# Reading a nanobody interface on a DUF7716 domain-containing protein

The target is a DUF7716 domain-containing protein from *Streptomyces*, and the binder is a nanobody. Residues are numbered sequentially along each chain.

Target sequence: MTLESVLRSINEIDDELIIYVPQAGHLSLASNVELLSLASVENVDPNLRYLLEVQLAKDVIETWSEWRNGTVPTVEEMFAAISYYAEWDSYIPVES

Starting nanobody: EVQLVESGGGLVQAGGSLRLSCVASGIIRSGYPMAWYRQPPGNERDWVATISRFFPKYADSVKGRFTVSRDNAKNTLYLQMNSLEPEDTATYYCWDVINRIWGQGTLVTVSS

Structure prediction before any mutation:
């Protein structure tokens, strides 16, 4: 599955899952991702890396919307918000 | 570099309690998932519990008896183990999900 498909369906995905992405290359909406259980974290393919927990990704997207008066993000805006949070451990700021 | 050190293991009678600690030496970002595993003698490591930013999750065999928690100010992960049974005998390890690092383990022996 792609990161795009995960973000478009994020609210239907089990909160306990963790989003893993390829360790190599630039992250993109076309990146192949794996959703893995909290119960299985030690057996992850070494070519994958932790991105975010699903519940944290939902929180990031919801916070993006709340800071922008309830605006529904496009998948590109979701990607930007998720990527920023994964890199900086903080929510992407509202453009001033 | 992160290193993990478990402590608090020991010998306890069935029905007893122990509290394990896992201290991280290094920067652990707040809310990142960390886990407890255990390796019974002569067996493979089994998942026990994971604590994420938002909630813990437990293996069915320990639900209601074990509680995982963390103190981010002390970079410490805890496992409170109650109503211990002989099958809980194992070396207990903590696991850093992000850095993929095991601690060295702490032995828990539950006698009947």

Every structure and every binding outcome below is computed, not measured, and any of them could be mistaken.

## CDR1 and the tip of CDR2

How does G31F affect the nanobody compared with the parent sequence? Gly31 sits in CDR1, where it only grazes the target's Glu53. The candidate is predicted to underperform the parent. The model does not place Phe31 with confidence. A likely reason is size: a bulky aromatic ring replaces a residue with no side chain.

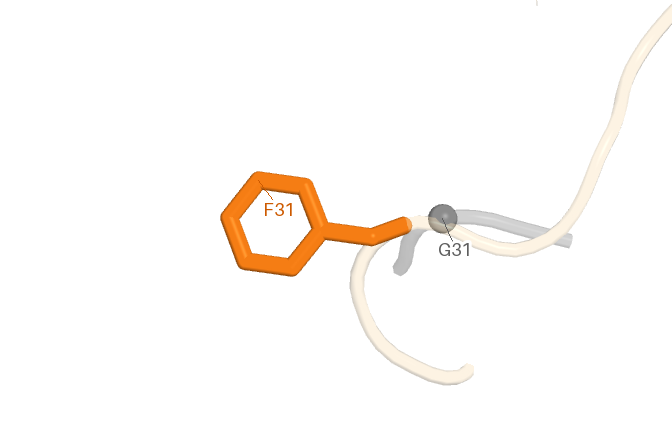
Close-up of G31F, old side chain gray and new one orange, with no target residue (blue elsewhere) close enough to be drawn. Only one of the repeated predictions is pictured each time, with dashes for its possible hydrogen bonds; some don't hold up in repeat predictions, and the text doesn't count them.

Would a candidate with Y32P in CDR1 and F55H in CDR2 be preferred over the parent? Tyr32 lightly touches the target's Tyr50, Ala86 and Asp89, while Phe55 rests against Asp15, Glu16, Leu38 and Gln55. No, the parent is predicted to bind better. Neither new side chain has a reliable placement, so the contacts don't explain the result, and the two substitutions can't be told apart.

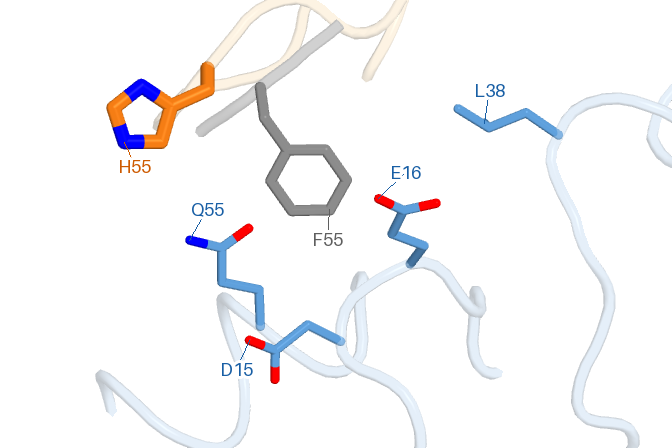
Close-up of F55H with the target's Asp15, Glu16, Leu38 and Gln55.

How does a candidate fare with R29K in CDR1 and F54Y, F55H and P56I in CDR2? In the parent, Arg29 lies against the target's Asp89, Phe54 covers Gln55, Leu56 and Asp59, Phe55 sits as before, and Pro56 has no steady contact. It is predicted to fare better, and all four substitutions carry forward. Lys29 now hydrogen-bonds to the backbone of Ala86 and Glu87, Tyr54 to Asp59, and His55 to Gln55. Ile56 still touches nothing steadily, and Arg53 loses its salt bridge with Asp89. The added polar groups probably suit this polar surface, though the four arrive together.

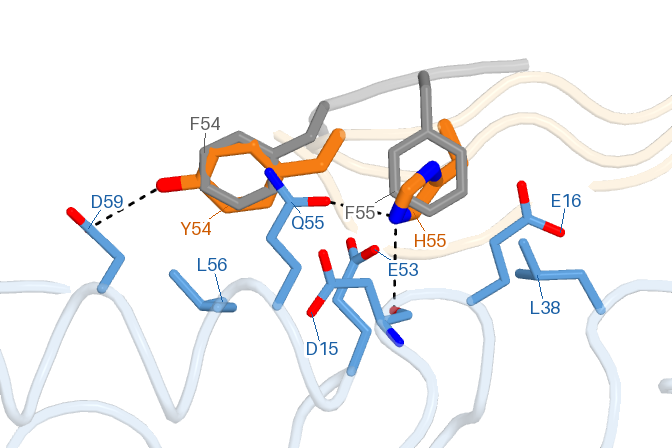
Close-up of F54Y and F55H with the target's Asp15, Glu16, Leu38, Glu53, Gln55, Leu56 and Asp59.

Does S52T improve binding, or is it a liability? Ser52, in CDR2, hydrogen-bonds to the target's Glu53. Neither: the prediction is neutral, and the parent stays. Thr52 gives up that bond but touches both Leu38 and Glu53. Its extra methyl group plausibly offsets the lost bond.

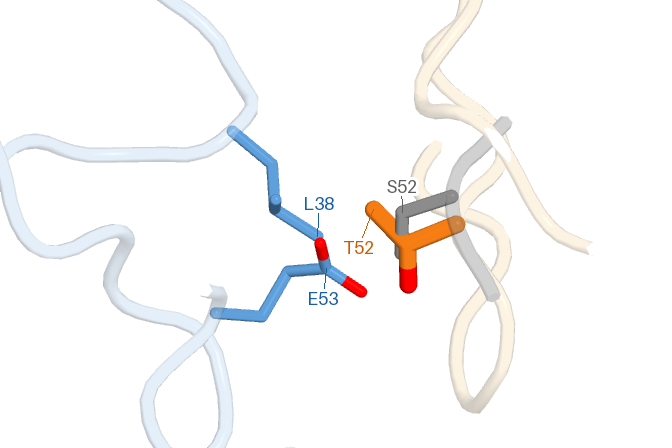
Close-up of S52T with the target's Leu38 and Glu53.

Does binding rise after Y54W? Tyr54 lies over the target's Glu53, Gln55, Leu56 and Asp59, with a hydrogen bond to Asp59 and a backbone one to Glu53. No, predicted binding falls. Trp54 still covers Gln55, Leu56 and Asp59, but both hydrogen bonds are gone. Arg53 even regains its salt bridge with Asp89, so the lost bonds probably matter more.

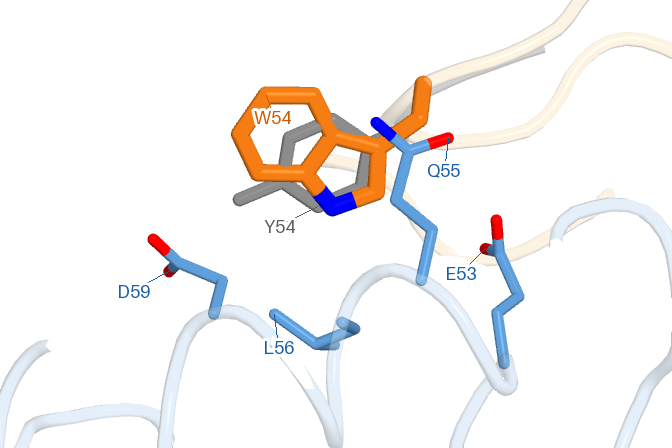
Close-up of Y54W with the target's Glu53, Gln55, Leu56 and Asp59.

## CDR2 and CDR3 side by side

How does pairing K57Y in CDR2 with R100Y in CDR3 compare with the parent sequence? Lys57 forms a salt bridge with the target's Glu16. Arg100 reaches the loop at Val44 and Asp45, hydrogen-bonding to the backbone there and at Leu48. The candidate is predicted to underperform by a wide margin. Neither tyrosine is placed confidently. Losing two positive charges is a plausible cause, but the pair doesn't show which loss costs more.

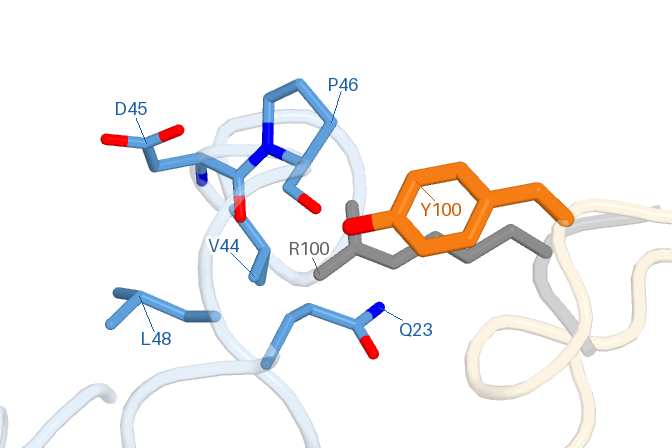
Close-up of R100Y with the target's Gln23, Val44, Asp45, Pro46 and Leu48.

Would K29A, R53H, Y54L and W95S together be preferred over the parent? Lys29 and Tyr54 hold the contacts described above. Arg53 hydrogen-bonds to the target's Tyr85 and touches Leu56, and Trp95, in CDR3, lies against Val41 and Glu42. No, the parent is predicted to bind far better. None of the new side chains settles into a trustworthy position. The candidate gives up charge, polarity and aromatic surface at once, which probably hurts, but no single substitution can be blamed.

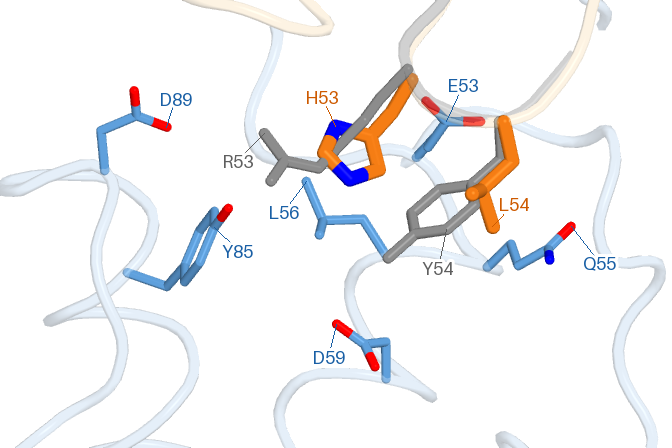
Close-up of R53H and Y54L, laid onto the earlier design's pose, with the target's Glu53, Gln55, Leu56, Asp59, Tyr85 and Asp89.

How does a candidate with S30Y in CDR1 and R100L in CDR3 fare? Ser30 just reaches the target's Asp89, and Arg100 keeps its backbone hydrogen bonds around Val44, Asp45 and Leu48. It is predicted to fare worse. Tyr30 finds no steady contact. Leu100 touches Val44 and Pro46 but cannot hydrogen-bond through its side chain, a likely part of the loss, though S30Y is not ruled out.

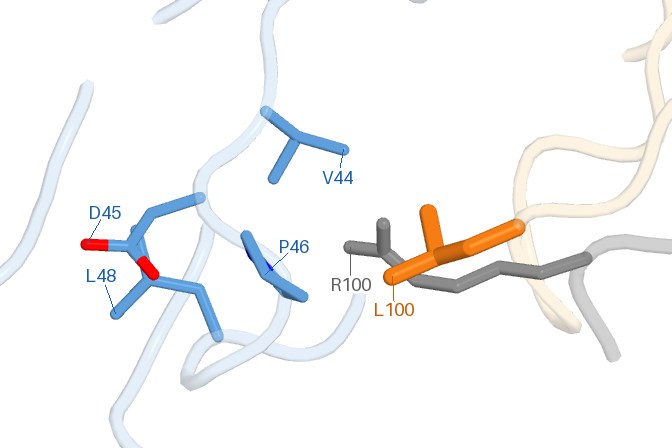
Close-up of R100L with the target's Val44, Asp45, Pro46 and Leu48.

Is Y54R an improvement or a liability? Tyr54 still bonds to the target's Asp59 and covers its neighbors. It is predicted to be a serious liability. Yet Arg54 gains a salt bridge with Asp59 and a hydrogen bond to Tyr91, and Arg53 pairs with Asp89 again. These contacts don't explain so large a drop. Losing the aromatic ring may contribute.

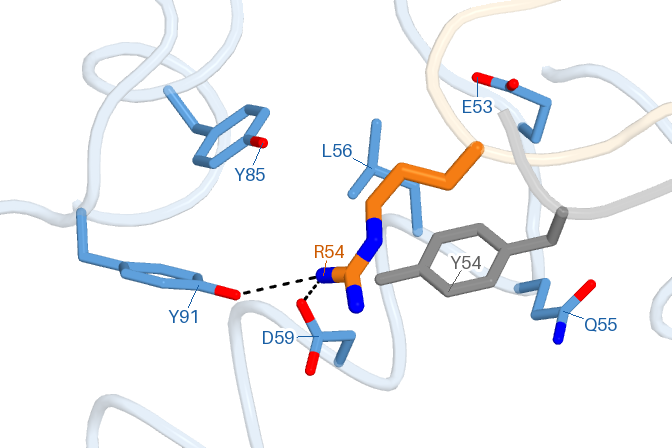
Close-up of Y54R with the target's Glu53, Gln55, Leu56, Asp59, Tyr85 and Tyr91.

## Around CDR1 and its neighbors

Does binding rise after P33V in CDR1 and N99S in CDR3? Pro33 rests on the target's Tyr50, and Asn99 has no steady contact. No, predicted binding stays flat, and the parent is kept. Val33 touches Ile18 as well as Tyr50, and Ser99 remains without contact. One small nonpolar side chain probably stands in for another at position 33.

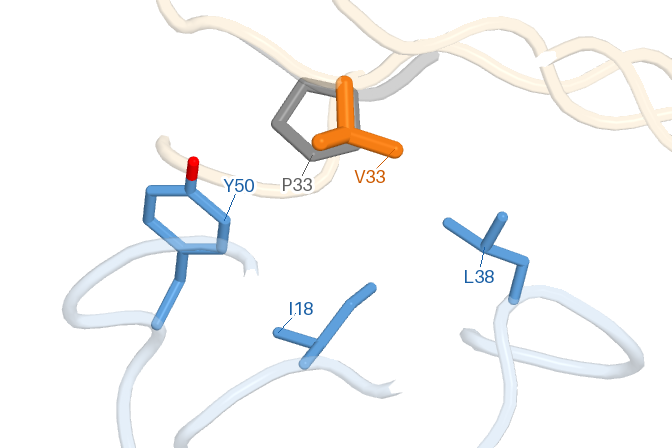
Close-up of P33V with the target's Ile18, Leu38 and Tyr50.

How do T50S, Y54W and H55R in CDR2, with I98L in CDR3, affect the nanobody? Thr50 hydrogen-bonds to the backbone of the target's Leu38. Tyr54 holds Asp59, His55 sits among Asp15, Glu16, Leu38 and Gln55, and Ile98 touches Tyr50. The candidate is predicted to do far worse than the parent. Ser50 and Leu98 keep their contacts, and Arg55 even gains a salt bridge with Asp15. Trp54 again lacks the bond to Asp59, a likely contributor since Y54W alone is also predicted to lose. The rest of the drop can't be assigned.

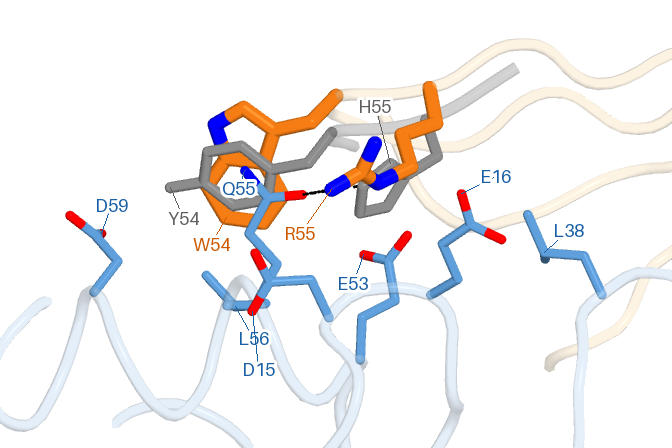
Close-up of Y54W and H55R with the target's Asp15, Glu16, Leu38, Glu53, Gln55, Leu56 and Asp59.

Would I28T be preferred over the parent sequence? Ile28, in CDR1, has no steady contact with the target. Yes, it is predicted to bind better, and Thr28 carries forward. Thr28 doesn't touch the target either. Elsewhere, Tyr32 now meets Tyr50 and Pro33 meets Ile18, while Arg100 loses some of its hold near Val44 and Leu48. The contacts give no direct explanation; any benefit is presumably indirect.

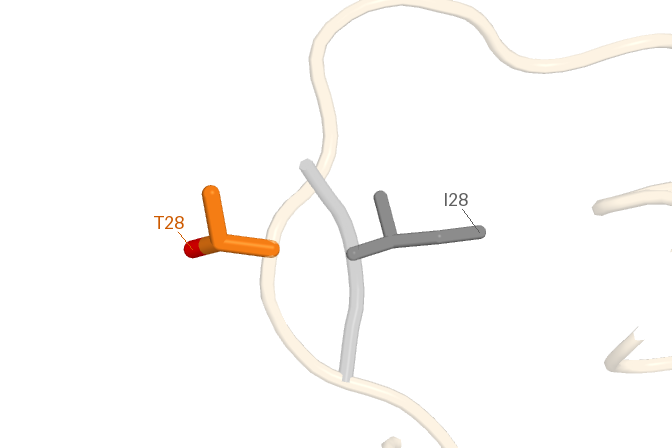
Close-up of I28T, with the old binder laid onto the new pose and no target residue close enough to be drawn.

How does a candidate combining Y32P and S52T fare? In the current parent, Tyr32 touches the target's Tyr50 and Ser52 hydrogen-bonds to Glu53. It is predicted to fare better, and both substitutions carry forward. Pro32 makes no steady contact, whereas Thr52 touches Leu38 and Glu53. Arg100 regains contact with Val44 and its bond to the Asp45 backbone. S52T looked neutral alone in an earlier parent, so the gain may depend on Y32P or on the combination; the contacts don't settle it.

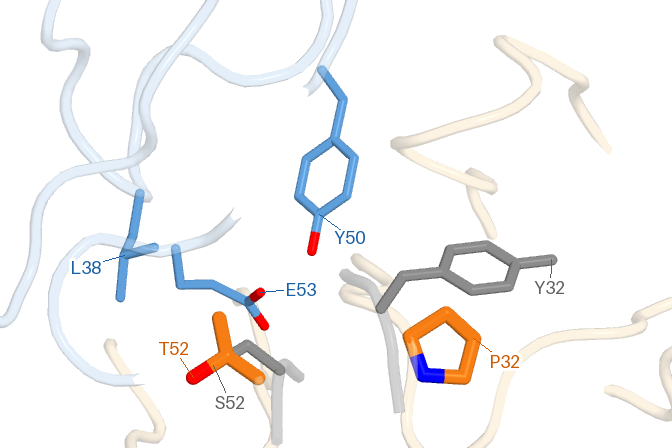
Close-up of Y32P and S52T with the target's Leu38, Tyr50 and Glu53.

## CDR2 and CDR3 revisited

Do H55E and V97A improve binding, or are they a liability? His55 lies against the target's Asp15, Glu16 and Gln55, and Val97, in CDR3, against Val41. Together they are predicted to be a severe liability. Glu55 only skims Glu16 and Gln55, and Ala97 trades its side-chain contact for a backbone hydrogen bond to Tyr20. A negative charge beside Asp15 and Glu16 is probably unwelcome, although V97A may share the cost.

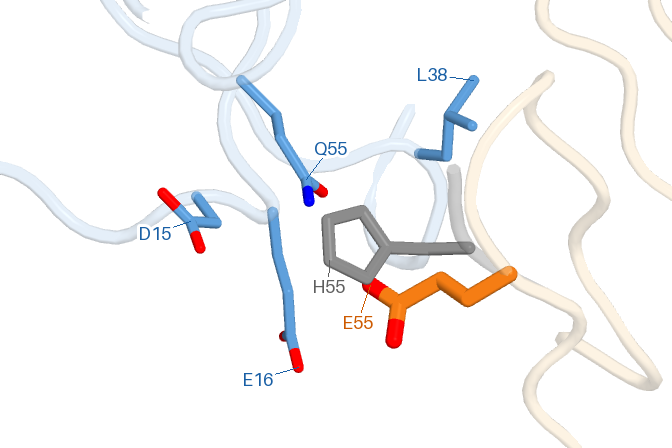
Close-up of H55E with the target's Asp15, Glu16, Leu38 and Gln55.

Does binding rise after R53L, Y54H, I98L and R100Y? Arg53 now pairs with the target's Asp89 and bonds to Tyr85, Tyr54 bonds to Asp59, Ile98 touches Tyr50, and Arg100 grips the backbone near Asp45. No, predicted binding falls sharply. His54 and Leu98 preserve their predecessors' contacts. Leu53 reaches only Leu56, and Tyr100 only Val44. Losing the polar bonds of both arginines is the likelier reason, though the four substitutions remain unseparated.

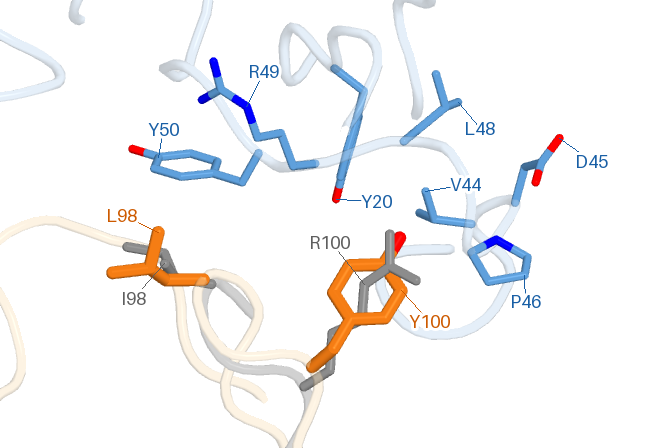
Close-up of I98L and R100Y with the target's Tyr20, Val44, Asp45, Pro46, Leu48, Arg49 and Tyr50.

How do S30K, Y54S, W95K and I98V together compare with the parent sequence? Ser30 makes a backbone hydrogen bond to the target's Asp89, Tyr54 holds Asp59, Trp95 covers Val41 and Glu42, and Ile98 touches Tyr50. The candidate is predicted to underperform greatly. No new side chain is placed dependably. Two aromatic side chains disappear, a plausible but unisolated cause.

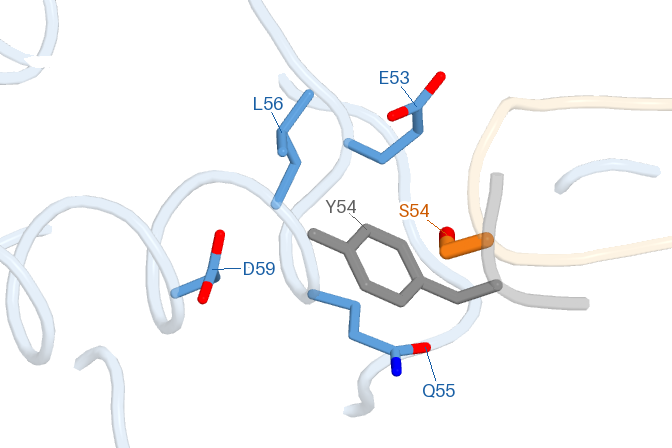
Close-up of Y54S with the target's Glu53, Gln55, Leu56 and Asp59.

Would G31K, P33F, Y54Q and R100Y be preferred? Gly31 only grazes the target's Glu53, Pro33 rests on Tyr50 and Glu53, and Tyr54 and Arg100 keep their hydrogen bonds. No, the parent is predicted to bind far better. The new positions are all uncertain. Bulk in CDR1 and the lost Arg100 charge may both count, but nothing here separates them.

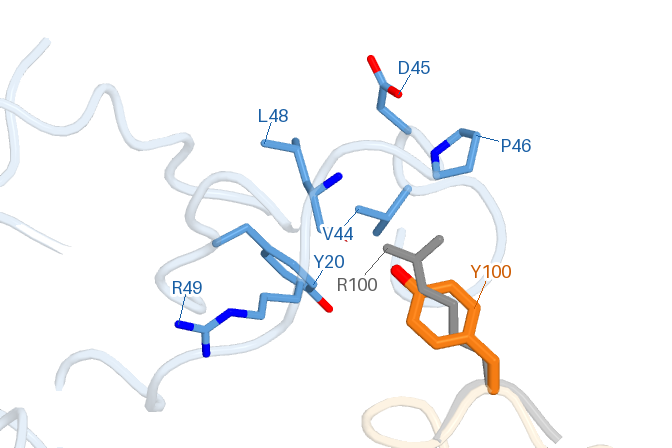
Close-up of R100Y, laid onto the earlier design's pose, with the target's Tyr20, Val44, Asp45, Pro46, Leu48 and Arg49.

## The whole interface

The overall best is therefore the parent that gained Y32P and S52T. It also carries I28T, R29K, F54Y, F55H and P56I, and is predicted to bind far better than the starting nanobody.

Final nanobody: EVQLVESGGGLVQAGGSLRLSCVASGITKSGPPMAWYRQPPGNERDWVATITRYHIKYADSVKGRFTVSRDNAKNTLYLQMNSLEPEDTATYYCWDVINRIWGQGTLVTVSS

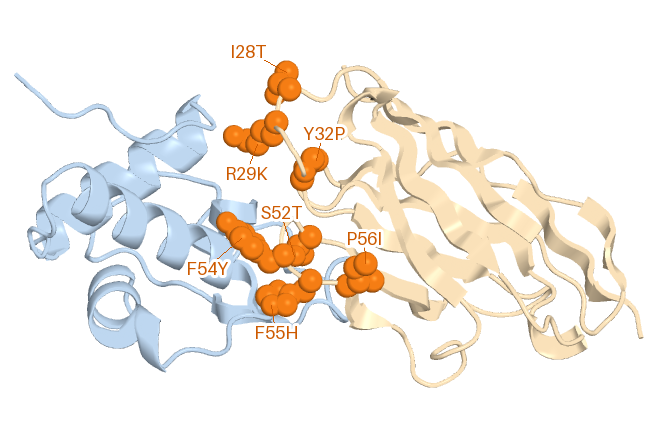
The whole final complex, target pale blue and binder pale orange, with the side chains that differ from the start as orange spheres.

## What this target wants from a binder

The predictions favor positive charge facing the target's acidic patches: Lys29 and Arg53 near Asp89, and Lys57 near Glu16. Arg100 serves differently, hydrogen-bonding to the backbone around Val44, Asp45 and Leu48. Replacements at 53, 57 and 100 appear only in losing combinations, so their separate costs are unknown.

Position 54 has the clearest lesson. Tyrosine, aromatic and able to hydrogen-bond to Asp59, is favored; tryptophan and arginine each lose on their own. At 55, histidine is in the best design, while glutamate beside Asp15 and Glu16 looks risky.

Around Tyr50, the predictions favor small nonpolar residues at 33, where proline and valine seem interchangeable, and Ile98 is worth keeping. Trp95 and Val97 cover Val41, and combinations that replace them fare far worse. Gly31 is best left small, since phenylalanine alone is predicted to hurt. Serine and threonine both look workable at 52. Thr28 helps without touching the target, a reminder that contacts don't explain everything.